Designing a minibinder against dCTP deaminase

How can a small helical protein cover a surface where greasy side chains lie among serines and positively charged arginines? This site on dCTP deaminase poses that problem: burying nonpolar surface is generally favorable, but polar groups that lose their water need new partners. All structures and binding outcomes here are computational estimates, and none has been measured.

The target sequence is: MILSDEEIKRLIEEKDLIKNFIDLDIQLQPASFDLTLAKVFEFESNGSLDFDNSERKIAERKEIEFKNDWVFLKEGSYLIMFNEIVKIPKDLIALVRPRSSLLRNGASIFSSLWDPGYEGRSLVLLVVFNENGIKLKKNARIAQMIFLKLEEESRKEYRGIYQKENV

The starting binder, the first parent, is: GQDRPVSAREAYEMLLALDEKAEQSKDKEKANIYYLMEAVLGPGMYQDPASLNDPNSLIYQILKSLAAEVGEDYDEFLAKVRQ

Predicted structure:
Amino acid sequence: MILSDEEIKRLIEEKDLIKNFIDLDIQLQPASFDLTLAKVFEFESNGSLDFDNSERKIAERKEIEFKNDWVFLKEGSYLIMFNEIVKIPKDLIALVRPRSSLLRNGASIFSSLWDPGYEGRSLVLLVVFNENGIKLKKNARIAQMIFLKLEEESRKEYRGIYQKENV
Amino acid sequence: GQDRPVSAREAYEMLLALDEKAEQSKDKEKANIYYLMEAVLGPGMYQDPASLNDPNSLIYQILKSLAAEVGEDYDEFLAKVRQ
């Protein structure tokens, strides 16, 4: 079951579901919440993954600074950070879709799901497919977060390395 | 073919098509189903792109079910994107 705007707003007020947003009335949508662009990074190293995370290496990244509140991104892959801090209750997961305007400018966001118990200012993959690039302003609304209620609370909570990231 | 994993470009084109269907829908519940399909593509691509076109995967079964709720055939949709 997808949460409505009234449910999202209630959880913001009662459970700190989402913090550090710019404008609640603008960002709250009928069945989602708009997320805003805080930072853009390019990848600077390889990374590694394994089964038990004993050899996991997260790729290094370099921040691309905004100039006069804008950044121009050529075709390629980037990591972006949202302004918003989300705190996912034990009875919810969250998903993100790219905002329509991002898609129609030739770019997309790809992400995993947000686990119950996660709290953080998240980073997601941005891919620019447009050969002419894209211009993004600081605080641009680029994605929409959708919340799904679990039938029962999860017995496991998020305990990964990204807990409390960038807060 | 349809046996290969969905590429990032193909996933982007699927997102564009779903988004257009959502934006054209005058039925709010129908539009939300299209947006949910968009949101499900991210985890599918992130975990295993093959899951988007593997009939045995949970992600495929979810996408097929959501498409059916809006009167769409997911297999036809995917085939059109991959041409």
């Amino acid at each position: 079951m997808i949460l409505s705007d009234e449910e999202i707003k209630r959880l913001i007020e009662e459970k700190d579901l989402i913090k550090n947003f710019i404008d609640l009335d603008i960002q709250l949508q009928p069945a989602s919440f708009d997320l805003t662009l805080a930072k853009v990074f390019e990848f600077e190293s390889n990374g590694s993954l394994d089964f038990d995370n004993s050899e996991r290496k997260i790729a290094e990244r370099k921040e691309i600074e905004f100039k006069n509140d804008w950044v121009f991104l050529k075709e390629g892959s980037y990591l972006i950070m949202f302004n918003e801090i989300v705190k996912i209750p034990k009875d919810l997961i969250a998903l993100v879709r790219p905002r329509s305007s991002l898609l129609r400018n030739g770019a997309s966001i790809f992400s995993s799901l947000w686990d119950p118990g996660y709290e953080g200012r998240s980073l997601v993959l941005l891919v620019v497919f447009n050969e002419n690039g894209i211009k993004l302003k600081k605080n641009a609304r680029i994605a929409q977060m959708i919340f799904l209620k679990l039938e029962e609370e999860s017995r496991k909570e998020y305990r990964g390395i990204y807990q409390k990231e960038n807060v | 073919g349809q046996d290969r994993p969905v590429s990032a470009r193909e996933a982007y084109e699927m997102l564009l098509a779903l988004d257009e269907k959502a934006e054209q829908s005058k039925d709010k519940e129908k539009a939300n189903i299209y947006y949910l399909m968009e949101a499900v593509l991210g985890p599918g691509m992130y975990q295993d792109p093959a899951s988007l076109n593997d009939p045995n995967s949970l992600i495929y079964q979810i996408l097929k079910s959501l498409a059916a709720e809006v009167g769409e055939d997911y297999d036809e949709f995917l085939a059109k994107v991959r041409q």

Each variant is compared with its parent, the best design so far.

What does phenylalanine in place of Leu36 do in the binder's second helix? Predicted binding stays about the same. Leucine lies against target Ile2 and Leu148, and the larger ring also reaches Leu95, to no evident benefit. The parent keeps leucine.

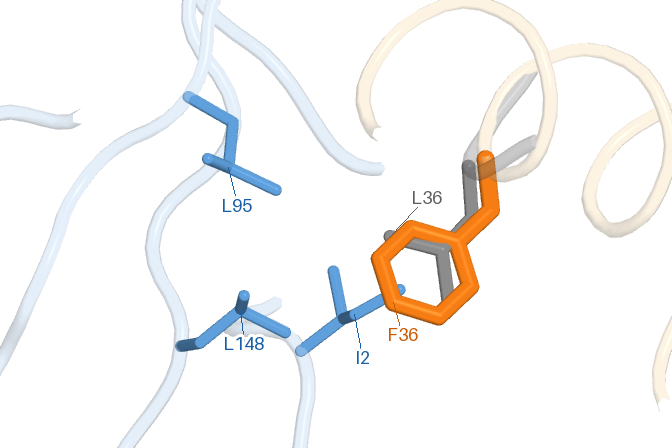
Phenylalanine (orange) in place of Leu36 (gray), with target Ile2, Leu95 and Leu148 in blue. Throughout, dashed lines are the polar contacts of just the one model drawn; some don't hold up in repeat predictions, and the text doesn't count them.

How does tryptophan in place of neighboring Tyr35 fare? The complex is predicted to be about as stable, so tyrosine stays. Either ring rests against target Arg97. Elsewhere, binder Pro43 gains contact with target Ser112 and Leu113, while binder Leu36 loses target Ile2.

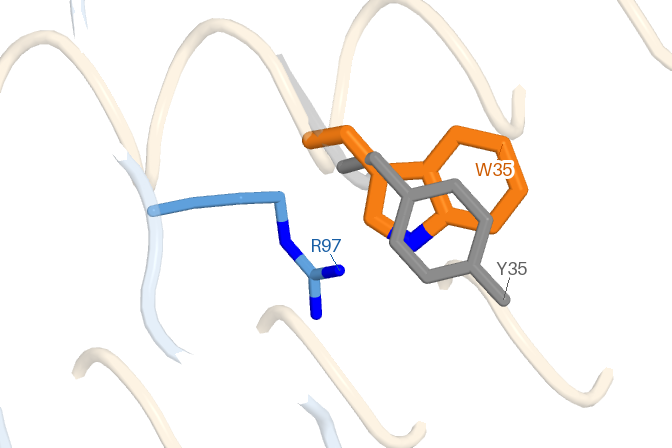
Tryptophan in place of Tyr35, with target Arg97.

What about glutamine in place of Leu15 in the first helix, with glycine in place of Ala39 in the second? The pair is predicted to strengthen binding, and this variant becomes the parent. Gln15 keeps leucine's contacts with target Leu103 and Phe110, reaches Pro98 and hydrogen bonds to Ser108. Ala39 sits against target Leu95, whereas glycine only grazes that strand. Binder Tyr12 and Pro43 also gain target Ser108 and Leu113, respectively, while binder Leu16 loses target Arg104. Satisfying a serine among nonpolar residues may help, but neither mutation is tested alone.

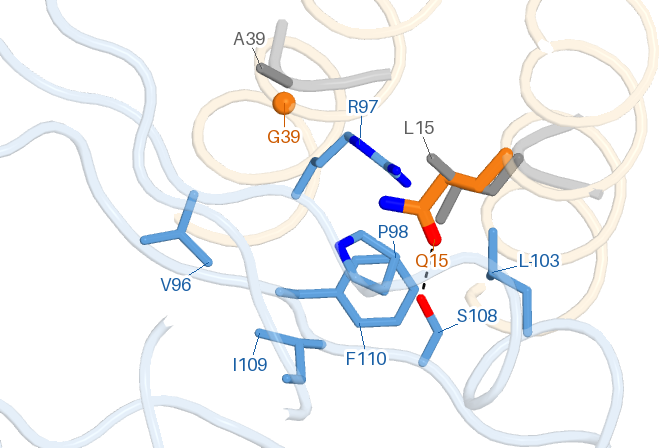
Glutamine in place of Leu15 and glycine in place of Ala39, with target Val96, Arg97, Pro98, Leu103, Ser108 and Phe110.

Does lysine in place of Tyr35 matter? It makes little difference to predicted binding and is not kept. Lysine lies along target Arg97 as the ring does, bringing two positive charges close without an apparent penalty.

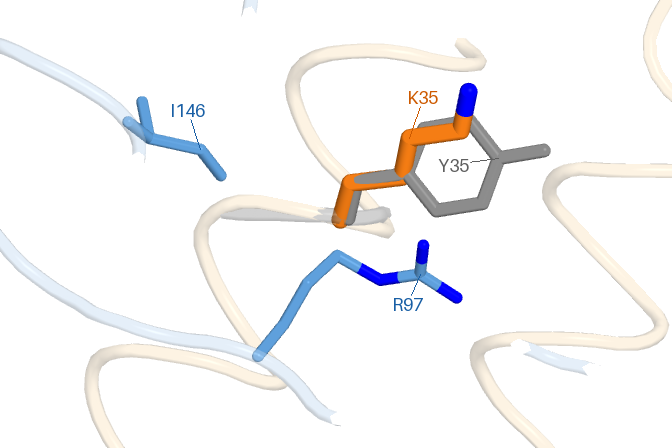
Lysine in place of Tyr35, with target Arg97 and Ile146.

And lysine in place of Arg9, in the first helix? Predicted stability is essentially unchanged, and arginine stays. Lysine still touches target Phe129 but loses the hydrogen bond to its backbone and the salt bridge to target Glu75, suggesting that these links contribute little.

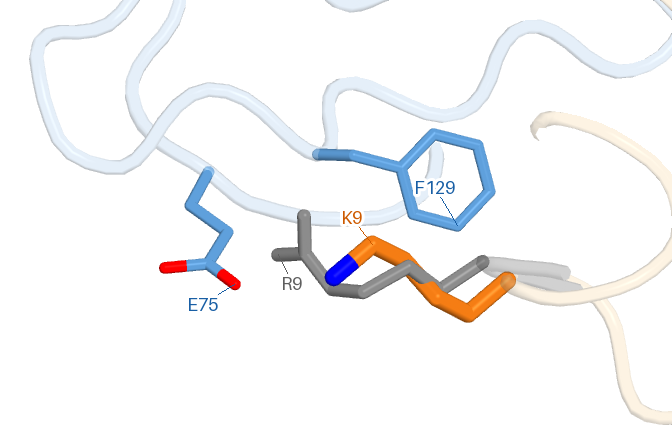
Lysine in place of Arg9, with target Glu75 and Phe129.

What follows from glutamine in place of Gly42, in the second helix? It is predicted to destabilize the complex and is dropped. Glycine just brushes target Phe110 and Ser111. Glutamine hydrogen bonds to the Ser111 backbone, but binder Pro43 loses target Leu113. Fitting a side chain here may cost more than the bond returns.

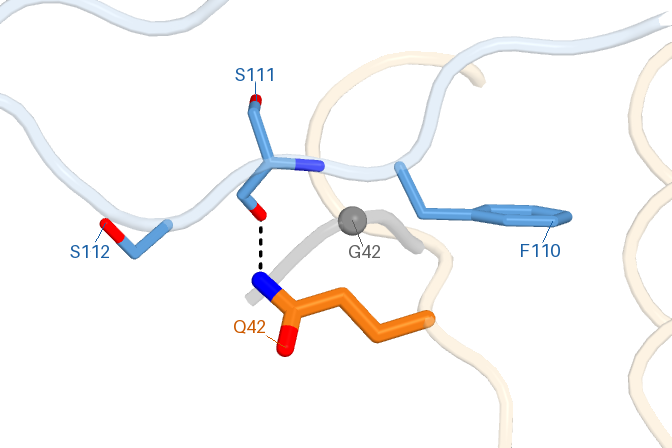
Glutamine in place of Gly42, with target Phe110, Ser111 and Ser112.

How does leucine in place of Tyr46 fare, a turn further along? This mutation is predicted to stabilize the complex and is carried forward. Both side chains meet target Phe110, Ser111 and Ser112, but leucine gives up Leu125, and binder Pro43 loses target Leu113. These losses do not explain the improvement.

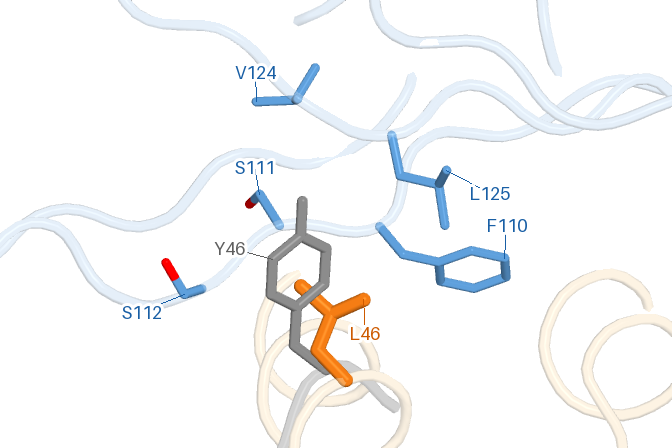
Leucine in place of Tyr46, with target Phe110, Ser111, Ser112 and Leu125.

What happens with valine in place of Leu41 and tyrosine in place of Leu46, both in the second helix? Together they are predicted to weaken binding, so both leucines stay. Position 41 has no lasting target contact either way, and tyrosine touches the same residues as Leu46. Binder Gln15 gains a hydrogen bond to the backbone of target Ile109, and binder Pro43 trades target Ser112 for Leu113. The result fits the preceding preference for Leu46, although valine may contribute.

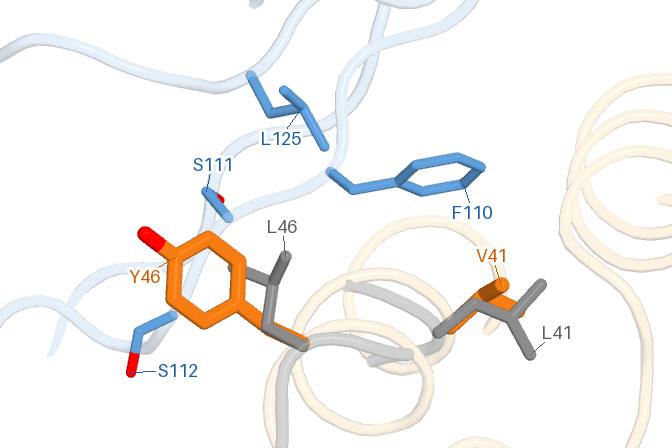
Tyrosine in place of Leu46 and valine in place of Leu41, with target Phe110, Ser111, Ser112 and Leu125.

What does glutamate in place of Gln47 do in the same helix? Binding is predicted to hold level, and the parent stands. Glutamine has no steady partner here, and glutamate only skims target Ser112, which binder Leu46 no longer touches.

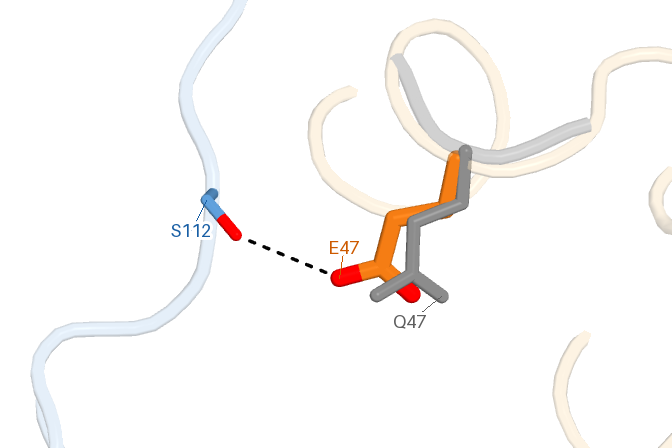
Glutamate in place of Gln47, with target Ser112.

What of glutamate in place of Asp19 and leucine in place of Glu20, in the first helix? The combination is predicted to destabilize the complex and is set aside. Asp19 forms salt bridges with target Arg97 and Arg104. The longer glutamate retains Arg97, Ser100 and Leu103 but loses Arg104, which position 20 hardly reaches in either form. Binder Glu23 picks up that arginine, while binder Arg9 loses target Glu75. Aspartate may fit the arginine pair better, though removing the charge at position 20 could also matter.

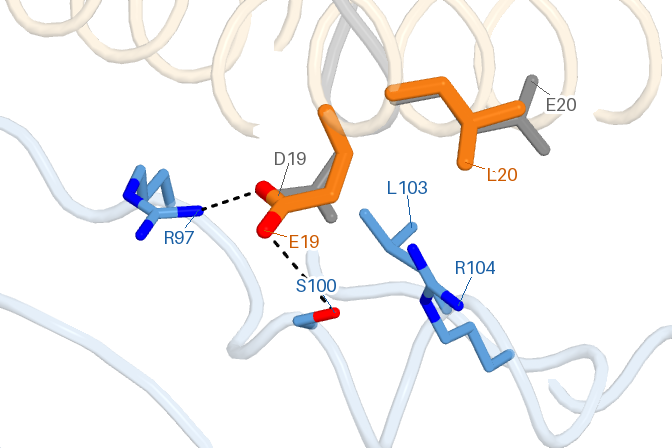
Glutamate in place of Asp19 and leucine in place of Glu20, with target Arg97, Ser100, Leu103 and Arg104.

How does the second helix take valine in place of Leu41, isoleucine in place of Pro43 and tyrosine in place of Leu46? This variant is predicted to strengthen binding and becomes the parent. Where proline touches target Leu95 and Ser112, isoleucine lies against Leu95 and Leu113. Tyr46 adds target Leu125, and Val41 has no steady partner. Binder Leu36 also reaches target Leu95, and binder Gln47 hydrogen bonds to target Ser112. Since the other two mutations are predicted to weaken binding without it, isoleucine makes the difference in this combination, perhaps by suiting the two leucines or by restoring the backbone NH that proline lacks.

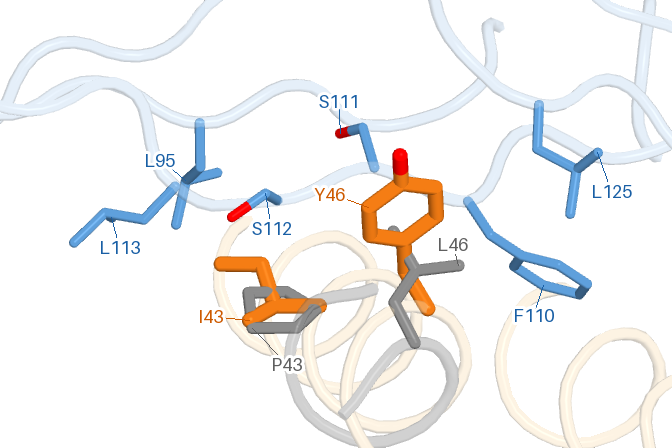
Tyrosine in place of Leu46 and isoleucine in place of Pro43, with target Leu95, Phe110, Ser112, Leu113 and Leu125.

What does arginine in place of Glu38 do in that helix? It is predicted to destabilize the complex severely, so glutamate stays. Glu38 lies against target Arg97 and forms a salt bridge with it. Reversing the charge plausibly turns attraction into repulsion, but the variant cannot be placed reliably on the target, so its contacts are unknown.

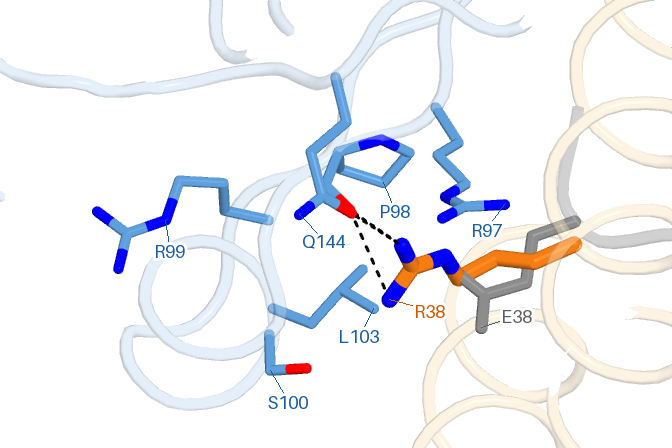
Arginine in place of Glu38, with target Arg97, Pro98, Arg99 and Ser100.

And alanine in place of Tyr46? Predicted binding is about the same, and tyrosine is retained. Alanine keeps target Ser111 but loses Phe110, Ser112 and Leu125. A new hydrogen bond between the backbones of binder Ile43 and target Ser111 may compensate.

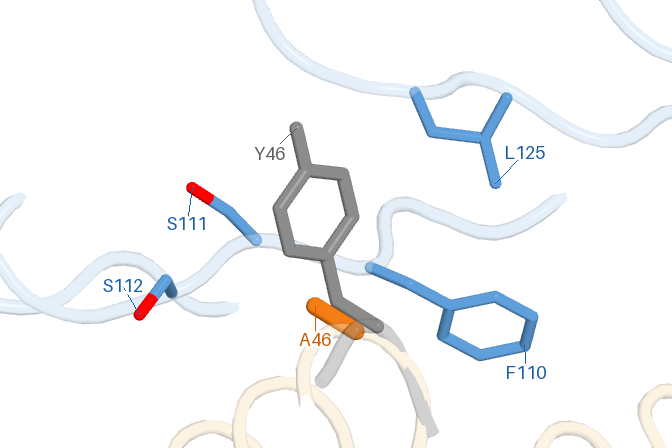
Alanine in place of Tyr46, with target Phe110, Ser111, Ser112 and Leu125.

What if alanine in place of Tyr46 comes with glutamate in place of both Ser25 and Gln47? The predicted stability scarcely moves, and the parent is unchanged. Position 25, in a loop, makes no lasting contact either way. Ala46 retains target Phe110 and Ser111, while Glu47 preserves the hydrogen bond to target Ser112 and settles against it. The backbones of binder Gly42 and Ile43 both bond to that of target Ser111, again possibly offsetting the missing ring.

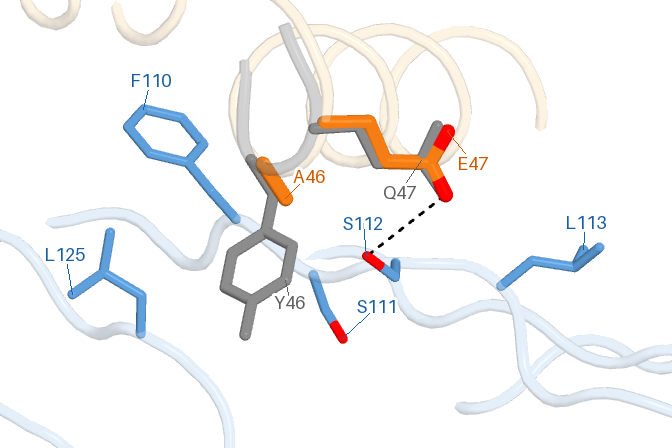
Alanine in place of Tyr46 and glutamate in place of Gln47, with target Phe110, Ser111, Ser112, Leu113 and Leu125.

How do glutamine in place of Glu38, isoleucine in place of Val41 and glutamine in place of Met45 fare in the second helix? They leave predicted binding much as it is and are not kept. Gln38 replaces the salt bridge to target Arg97 with a hydrogen bond, Gln45 meets target Phe110 as methionine does, and position 41 still lacks a steady contact. A neutral partner for Arg97 seems sufficient, at least in this combination.

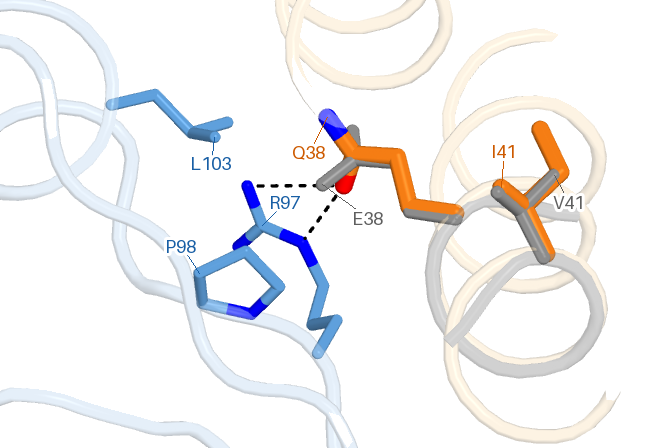
Glutamine in place of Glu38 and isoleucine in place of Val41, with target Arg97, Pro98 and Leu103.

Which design is best overall? It carries Gln15, Gly39, Val41 and Ile43, with position 46 back to tyrosine, and is predicted to bind far more strongly than the start.

Its sequence is: GQDRPVSAREAYEMQLALDEKAEQSKDKEKANIYYLMEGVVGIGMYQDPASLNDPNSLIYQILKSLAAEVGEDYDEFLAKVRQ

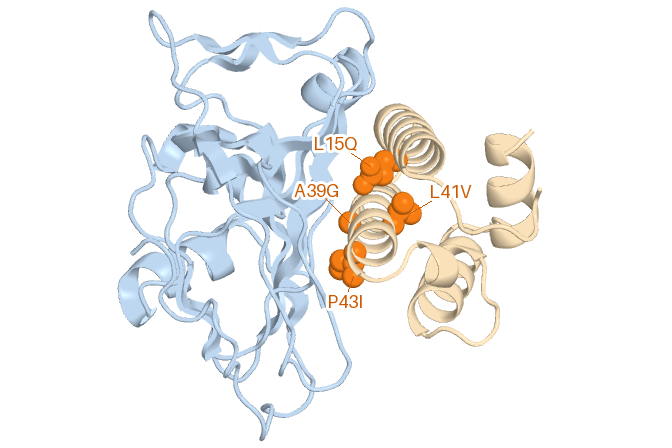
The final complex, with the target pale blue, the binder pale orange and side chains that differ from the start as orange spheres.

What does this target want from a binder? On the first helix, the predictions favor a short acid at position 19 for target Arg97 and Arg104, retained along with binder Glu20. They also favor glutamine at 15 for target Ser108, tested only together with glycine at 39. Binder Tyr12, never varied, makes broad contact with target residues including Leu103 and Phe129.

On the second helix, the predictions favor a branched nonpolar side chain at 43 against target Leu95 and Leu113, and an acid, or possibly an amide, at 38 facing target Arg97. The preference at 46 appears to depend on its neighbors, while binder positions 9, 35, 36 and 47 tolerate the replacements tried. The changes to avoid are glutamine at 42, glutamate at 19 combined with leucine at 20 and, above all, arginine at 38.